The target is HupF, a hydrogenase assembly protein from Pseudomonadota. Its binding site combines a helical surface of hydrophobic and charged residues with nearby strands and a proline-rich loop.

Target sequence: MCLAHPMKVLSLEGPSSAICDHAGKAQRVDIAFIDELAPGDWVTVHLGIAREKVSEADARQITDALSALDMVRRGETDIDHLFADLVDREPPRPPVSGPRDES

Starting design, a helical minibinder of 94 residues: PSQEELIEILKNAESIEDLKEALEALKEFAKNFDDESARRLIMAIEYLQSKESFSASDMKMLAYYMAKFLINNPELRDPELIEAMKEIVLKFAQ

Co-folded model of the target and the binder:
Amino acid sequence: MCLAHPMKVLSLEGPSSAICDHAGKAQRVDIAFIDELAPGDWVTVHLGIAREKVSEADARQITDALSALDMVRRGETDIDHLFADLVDREPPRPPVSGPRDES
Amino acid sequence: PSQEELIEILKNAESIEDLKEALEALKEFAKNFDDESARRLIMAIEYLQSKESFSASDMKMLAYYMAKFLINNPELRDPELIEAMKEIVLKFAQ
Repeated sequence: MCLAHPMKVLSLEGPSSAICDHAGKAQRVDIAFIDELAPGDWVTVHLGIAREKVSEADARQITDALSALDMVRRGETDIDHLFADLVDREPPRPPVSGPRDES
Repeated sequence: PSQEELIEILKNAESIEDLKEALEALKEFAKNFDDESARRLIMAIEYLQSKESFSASDMKMLAYYMAKFLINNPELRDPELIEAMKEIVLKFAQ
């Protein structure tokens, strides 16, 4: 099982090493397997090794999801600020299959 | 399933097929609860079961409704269940 976390690239230290931000903490990350990486890009990281680039939008959504679950673990209940687009809405419904109208 | 069985199914999911089976198990688990948060979680799962792939926003939605379910049913809060859900988010957000 491979769990890779999104991290923002802060700076490059050479062709195979970058300093990345993870939840406000700087970490050194092996980037040898990533081409064309620059500060401000996002990568997924497993065991100190960058696996692939990820968009900022996706990284933020993943981070929000993980933050809410961590808040629940701590017994916190005010998570709605992470989910402004979902608050007070019904979940989306599956697409309707098969036509209803035969007349 | 039991809560222990649910946790195991969630933790072991690796493929899209595994995720859909895990979602079915979570849905069946939630059906034992009659509150609004359980109903909304079930609806979200049914939406996700209709899809062939899952985006980061899909996983964020699942995490939201799962979090609300656990907030409303705090006796179910278990570090292993929460970690299993975090693993699902990380594995399947594309």

All structures and outcomes are computed rather than measured, with each effect resting on how a prediction rates the interface. Each design changes the baseline, meaning the best binder so far.

## Design 1

What happens on changing alanine 44 to isoleucine in the binder's helix 3?

Result: Predicted binding is essentially unchanged. The larger side chain trades contact with target Pro91 for Pro92, apparently an even exchange. The starting design remains the baseline.

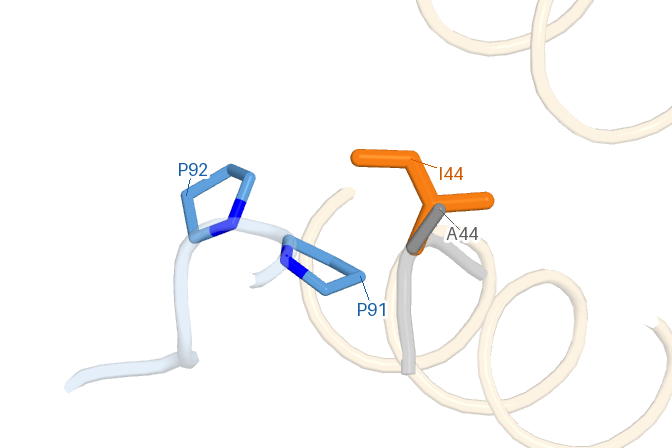
Alanine 44 to isoleucine near target Pro91 and Pro92, with the old side chain gray, the new one orange and target residues blue. Only one of the repeated predictions is pictured each time, with dashes for its possible hydrogen bonds; some don't hold up in repeat predictions, and the text doesn't count them.

## Design 2

Does changing arginine 40 to tyrosine, also in helix 3, matter?

Result: The change is predicted to be harmless, but brings no gain and is not kept. Tyrosine loses arginine's hydrogen bond to the backbone of target Arg89, while keeping contact with Pro91 and adding Glu90.

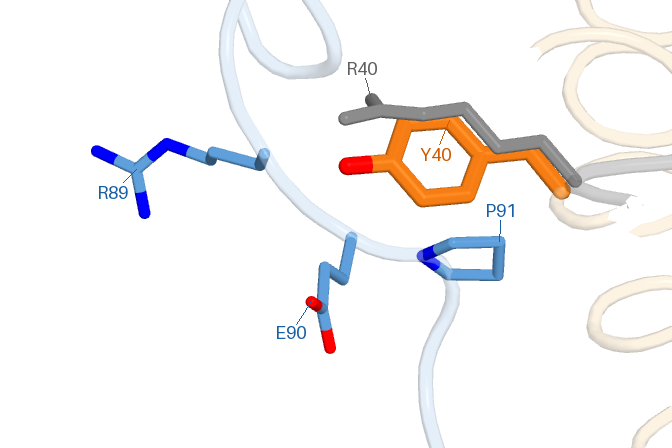
Arginine 40 to tyrosine beside target Arg89, Glu90 and Pro91.

## Design 3

What follows from changing glutamate 36 to glutamine (helix 3), leucine 70 to valine and isoleucine 71 to leucine (helix 4), and leucine 90 to methionine (helix 5)?

Result: Predicted affinity falls. Gln36 removes a like charge near target Glu90, and binder positions 70 and 71 keep their partners, but Met90 loses target His5. Binder Ala63 and Val89 also lose some packing. Poorer fit may be responsible, though no single change can be blamed.

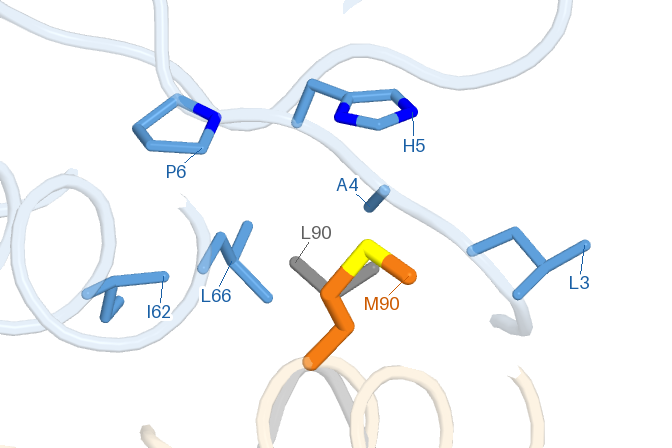
Leucine 90 to methionine near target Leu3, His5 and Leu66.

## Design 4

How does changing alanine 63 to tyrosine in helix 4 affect the binder?

Result: It is predicted to be harmful. The ring touches target Ala65 and Leu69, as alanine does, while binder Met85, Lys86 and Val89 lose contacts. The added bulk may disturb the seating of helix 5.

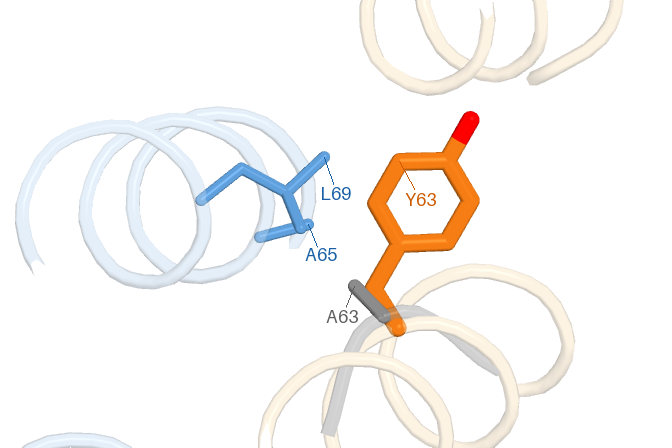
Alanine 63 to tyrosine against target Ala65 and Leu69.

## Design 5

What is the effect of changing lysine 60 to arginine in helix 4?

Result: Predicted affinity rises. Arginine keeps lysine's interactions, including the salt bridge to target Asp64 and the hydrogen bond to the Leu82 backbone. It adds a salt bridge to target Asp85 and a hydrogen bond to Gln61, probably because its broad guanidinium group can engage more partners. This becomes the baseline.

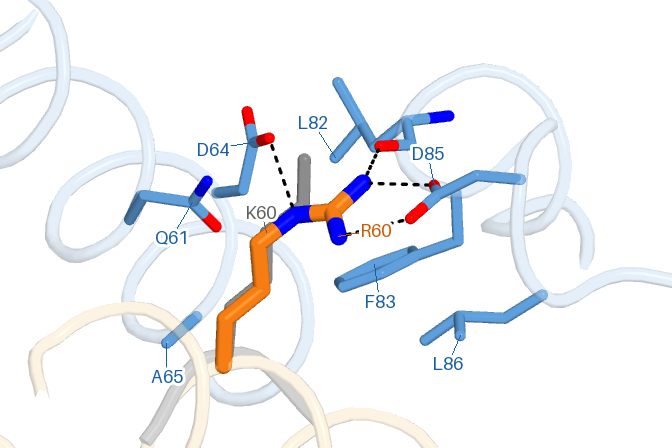
Lysine 60 to arginine among target Gln61, Asp64, Leu82 and Asp85.

## Design 6

What does changing alanine 93 to leucine, at the end of helix 5, do?

Result: Predicted binding is improved. Alanine touches only target Ile62, whereas leucine also reaches Pro6 and Thr44, apparently filling a largely nonpolar space. Binder Val89 and Phe92 settle against target Ile62 too. Leu93 joins Arg60 in the baseline.

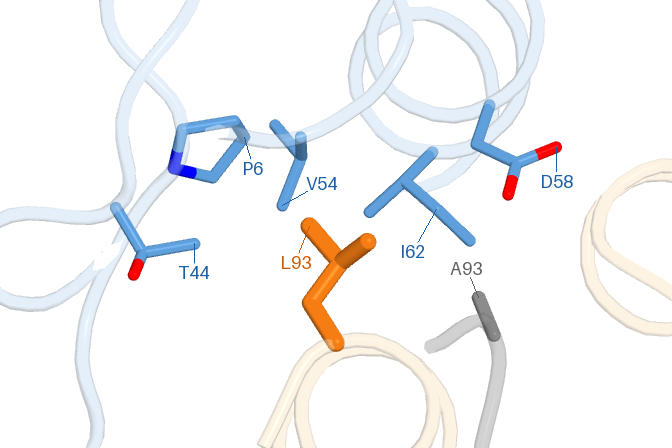
Alanine 93 to leucine near target Pro6, Thr44 and Ile62, with the old binder overlaid on the new pose.

## Design 7

How does the binder respond to changing alanine 67 to phenylalanine in helix 4?

Result: Predicted affinity falls sharply. The ring extends beyond target Ala68 to Val72 and Ile79, but binder Lys68 and Ile71 lose their own contact with Ile79. It seems to crowd out its neighbors.

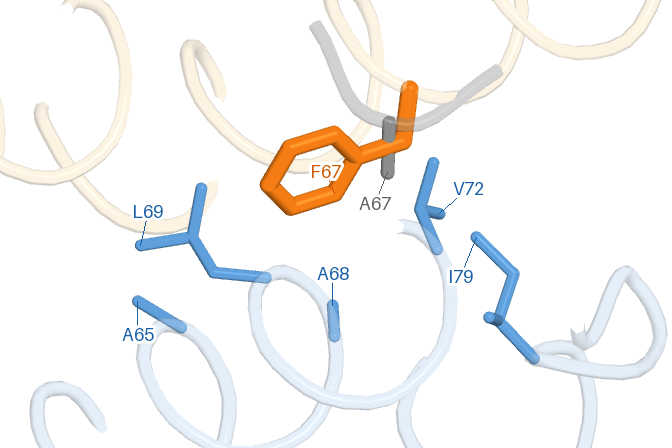
Alanine 67 to phenylalanine facing target Ala68, Val72 and Ile79.

## Design 8

What comes of combining methionine 43 to glutamate (helix 3), arginine 60 to lysine (helix 4), and glutamate 83 to aspartate and leucine 93 to serine (helix 5)?

Result: Predicted binding is greatly reduced. Glu43 loses methionine's packing against target Glu90 and Pro91, Lys60 gives up the bridge to target Asp85, and Ser93 no longer reaches target Pro6 or Thr44. Asp83 retains the bridge to target Arg73. Undoing the earlier gains probably contributes, but the effects cannot be separated.

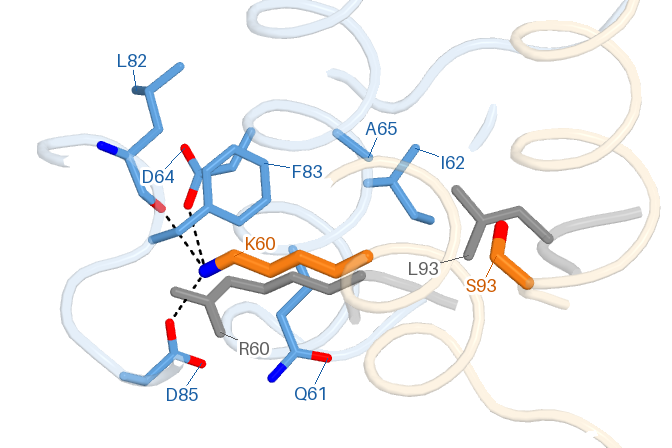
Arginine 60 to lysine and leucine 93 to serine, with target Ile62, Asp64 and Asp85.

## Design 9

What if a charge in helix 5 is reversed, by changing lysine 86 to glutamate?

Result: Predicted affinity stays about level. Lysine pairs with target Asp70 and sits near the like charge of Arg73, while glutamate swaps those relationships, plausibly an even trade. Binder Glu83 loses its bridge to target Arg73. The baseline keeps lysine.

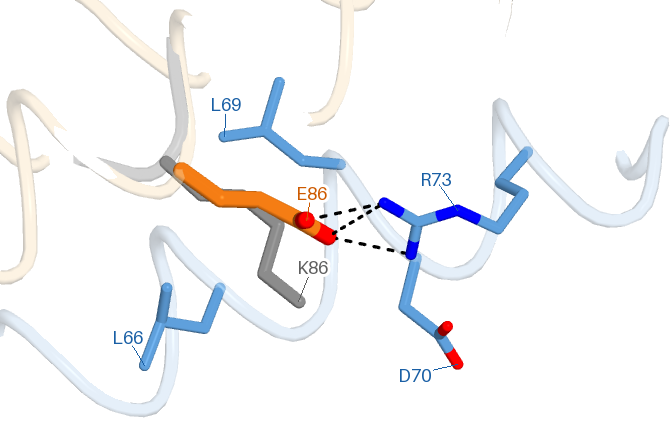
Lysine 86 to glutamate near target Asp70 and Arg73.

## Design 10

How does a design fare with arginine 40 to glutamate (helix 3), tyrosine 64 to methionine and tyrosine 65 to phenylalanine (helix 4), and glutamine 94 to leucine (C-terminus)?

Result: The combination is predicted to be very harmful. Glu40 still touches target Pro91, but Met64 loses target Ile79. Phe65 lacks the hydroxyl that bonds to the backbone of target Arg89, and Leu94 loses hydrogen bonds to target Ala4 and Arg51. Which loss matters most is unresolved.

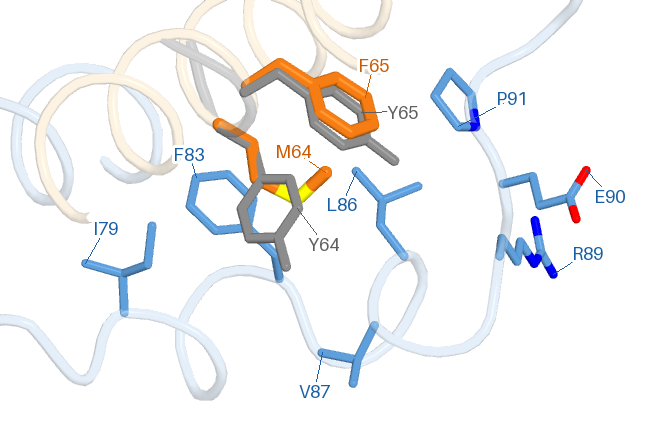
Tyrosine 64 to methionine and tyrosine 65 to phenylalanine, with target Ile79, Phe83, Arg89 and Pro91.

## Design 11

What follows from changing alanine 56 to isoleucine in helix 4?

Result: Predicted affinity falls steeply. Isoleucine meets the same target residues, Asp58, Gln61 and Ile62, while binder Arg60 and Val89 lose packing. The branched side chain may prop the surfaces apart.

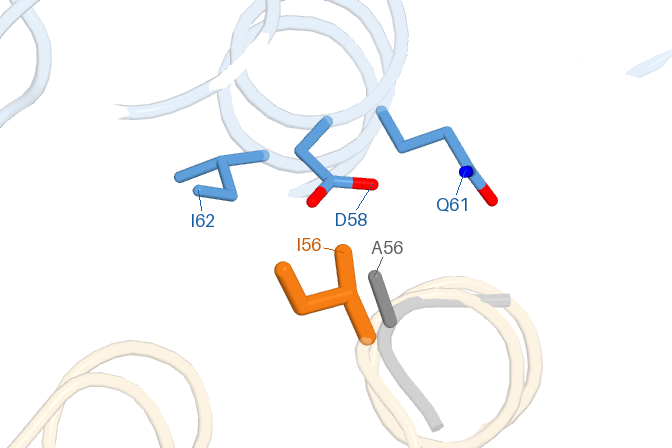
Alanine 56 to isoleucine against target Asp58, Gln61 and Ile62.

## Design 12

What happens on changing leucine 90 to phenylalanine in helix 5?

Result: Predicted binding is strongly reduced. The ring keeps target Leu3 and gains Ala4, but leaves His5 and Leu66. Binder Ala56 and Val89 also lose target Ile62, suggesting that the rigid ring cannot sit where leucine fits.

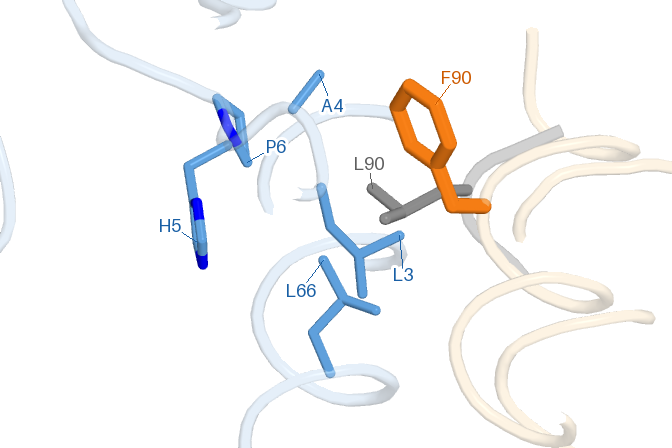
Leucine 90 to phenylalanine near target Leu3, Ala4, His5 and Leu66.

## Design 13

Does changing alanine 63 to serine in helix 4 make a difference?

Result: It is predicted to be harmful. Serine keeps target Ala65 and adds Leu69, while binder Met61 and Phe92 lose contacts. A hydroxyl is probably costly to bury against these nonpolar side chains.

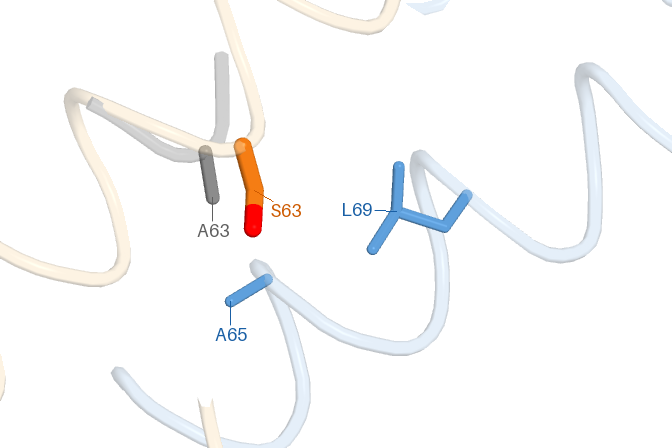
Alanine 63 to serine beside target Ala65 and Leu69.

## Design 14

What is the effect of changing alanine 67 to aspartate in helix 4?

Result: Predicted affinity falls. Aspartate reaches past target Ala68 to Leu69, Val72 and Ile79, none of which can balance its charge. The cost of shedding water likely outweighs the extra contact.

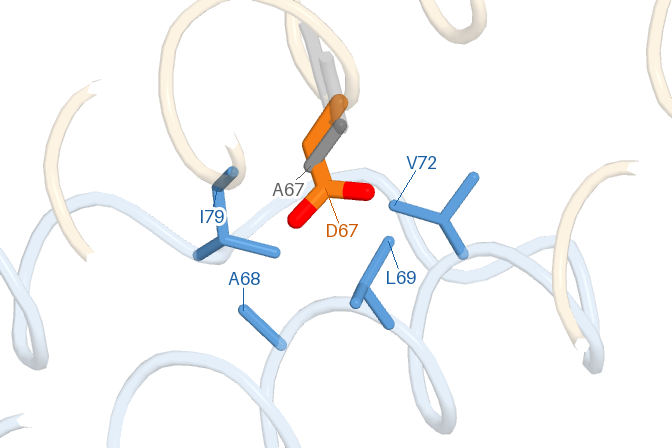
Alanine 67 to aspartate among target Ala68, Leu69, Val72 and Ile79.

## Design 15

How does the binder respond to changing valine 89 to aspartate in helix 5?

Result: Predicted binding is reduced. Valine nestles against target Ile62, Ala65 and Leu66, whereas aspartate only grazes Ala65. The carboxylate appears poorly suited to this hydrophobic patch.

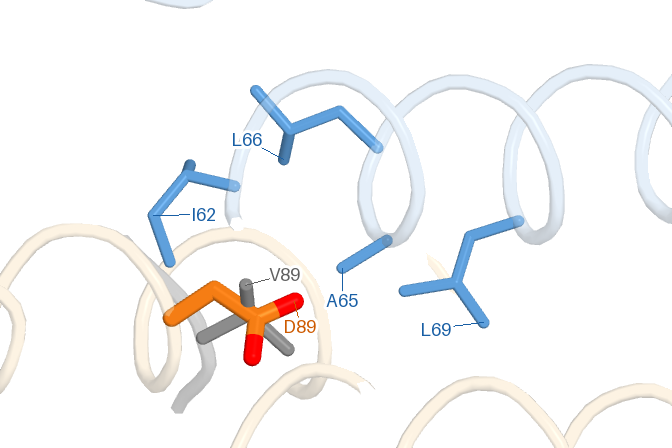
Valine 89 to aspartate facing target Ile62, Ala65 and Leu66.

## Design 16

What does changing arginine 40 to glutamate do on its own?

Result: It is predicted to be harmless, and the baseline stays as it is. Either side chain rests against target Pro91, so charge seems unimportant here, pointing to the other changes in Design 10. Binder Tyr65 also loses its hydrogen bond to target Arg89 without evident cost.

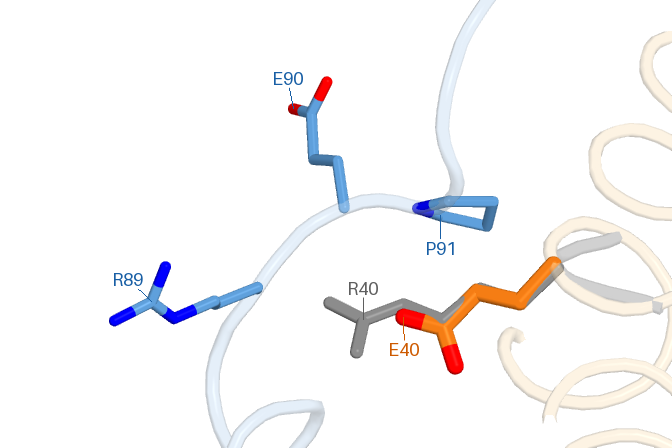
Arginine 40 to glutamate beside target Arg89, Glu90 and Pro91.

## Design 17

What comes of changing alanine 56 to arginine in helix 4?

Result: Predicted affinity falls sharply. Arginine forms a salt bridge with target Asp58 but loses Ile62, and binder Val89 comes away from target Ile62, Ala65 and Leu66. As with isoleucine, bulk here seems to prevent a close approach.

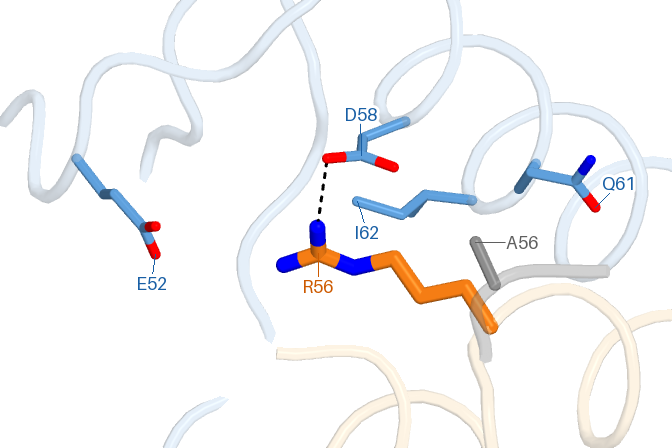
Alanine 56 to arginine near target Asp58, Gln61 and Ile62.

## Design 18

What if the change is tyrosine 65 to proline in helix 4?

Result: Predicted binding is reduced. Proline loses both the packing against target Pro91 and the hydrogen bond to the Arg89 backbone. Since that bond looks dispensable in Design 16, the missing ring or proline's tendency to distort helices is the likelier cause.

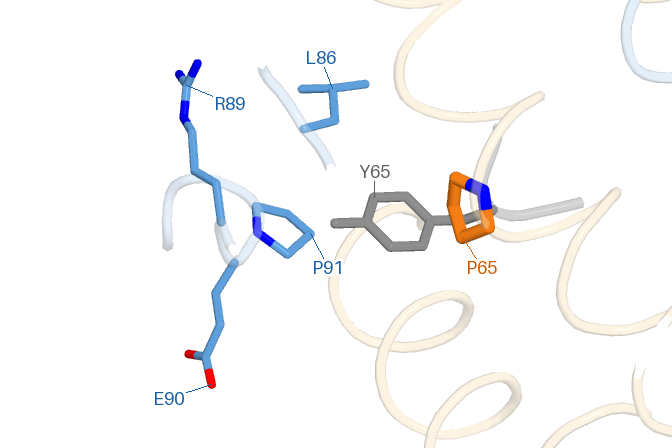
Tyrosine 65 to proline near target Leu86, Arg89 and Pro91.

## Design 19

How does a design fare with aspartate 18 to glutamate (helix 2), alanine 63 to glycine (helix 4), and lysine 86 to glutamate and phenylalanine 92 to tyrosine (helix 5)?

Result: Together they are predicted to be helpful, and all enter the baseline. Tyr92 keeps the ring's packing against target Asp58 and Ile62 and adds a hydrogen bond to Asp58. Gly63 only brushes target Ala65 and Leu69, perhaps allowing a closer fit, as binder Met59 and Met66 now reach target Ile62 and Leu69, respectively. Glu86, neutral alone, again pairs with target Arg73 instead of Asp70, and binder position 18 makes no lasting contact. No single change can take the credit.

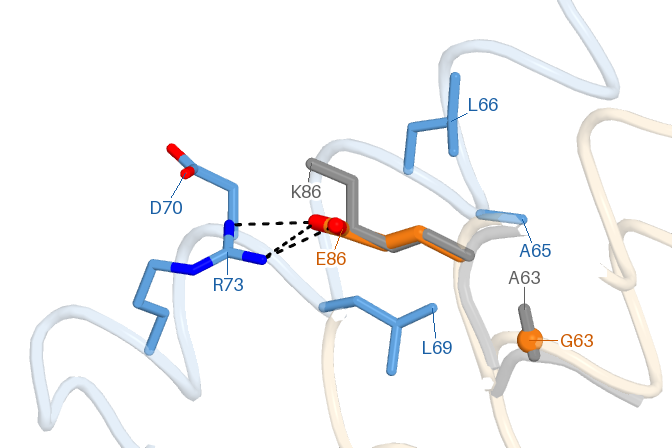
Lysine 86 to glutamate and alanine 63 to glycine, with target Ala65, Leu69, Asp70 and Arg73.

## The best design

Design 19 is the best overall, with a confidently modelled interface and predicted binding greatly improved over the start. It carries Glu18, Arg60, Gly63, Glu86, Tyr92 and Leu93.

Final sequence: PSQEELIEILKNAESIEELKEALEALKEFAKNFDDESARRLIMAIEYLQSKESFSASDMRMLGYYMAKFLINNPELRDPELIEAMEEIVLKYLQ

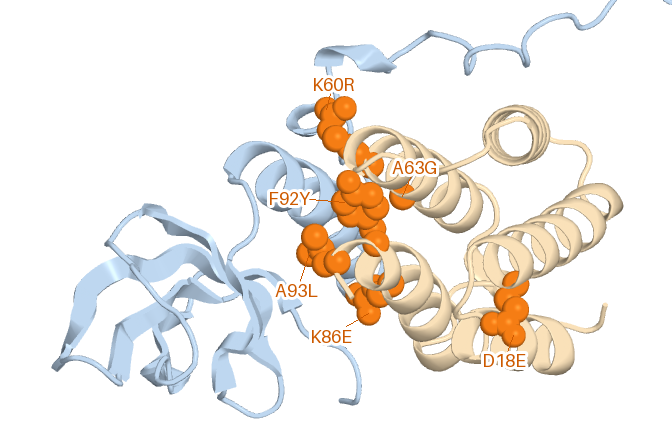
The final complex, with the target pale blue, the binder pale orange and side chains that differ from the start as orange spheres.

## What HupF wants from a binder

The predictions favor binder helices 4 and 5 lying close against the target's helical surface. The clearest gains come from arginine at binder position 60, bridging target Asp64 and Asp85, and leucine at 93, reaching target Pro6, Thr44 and Ile62. Aliphatic residues are favored nearby, with valine at binder position 89 and leucine at 90. The best binder also places Tyr65 against target Pro91 and has Tyr64, Tyr92 and Gln94 forming hydrogen bonds, though these last three are tested only in combinations.

At binder positions 56, 63 and 67, the predictions favor small residues: alanine, or possibly glycine at 63. Positions 40, 44 and 86 tolerate the substitutions tried. The features to avoid are bulk at the small positions, phenylalanine at 90, serine at 63, aspartate at 67 or 89, and proline at 65. A new contact, even a salt bridge, is not expected to pay when it displaces the hydrophobic packing around it.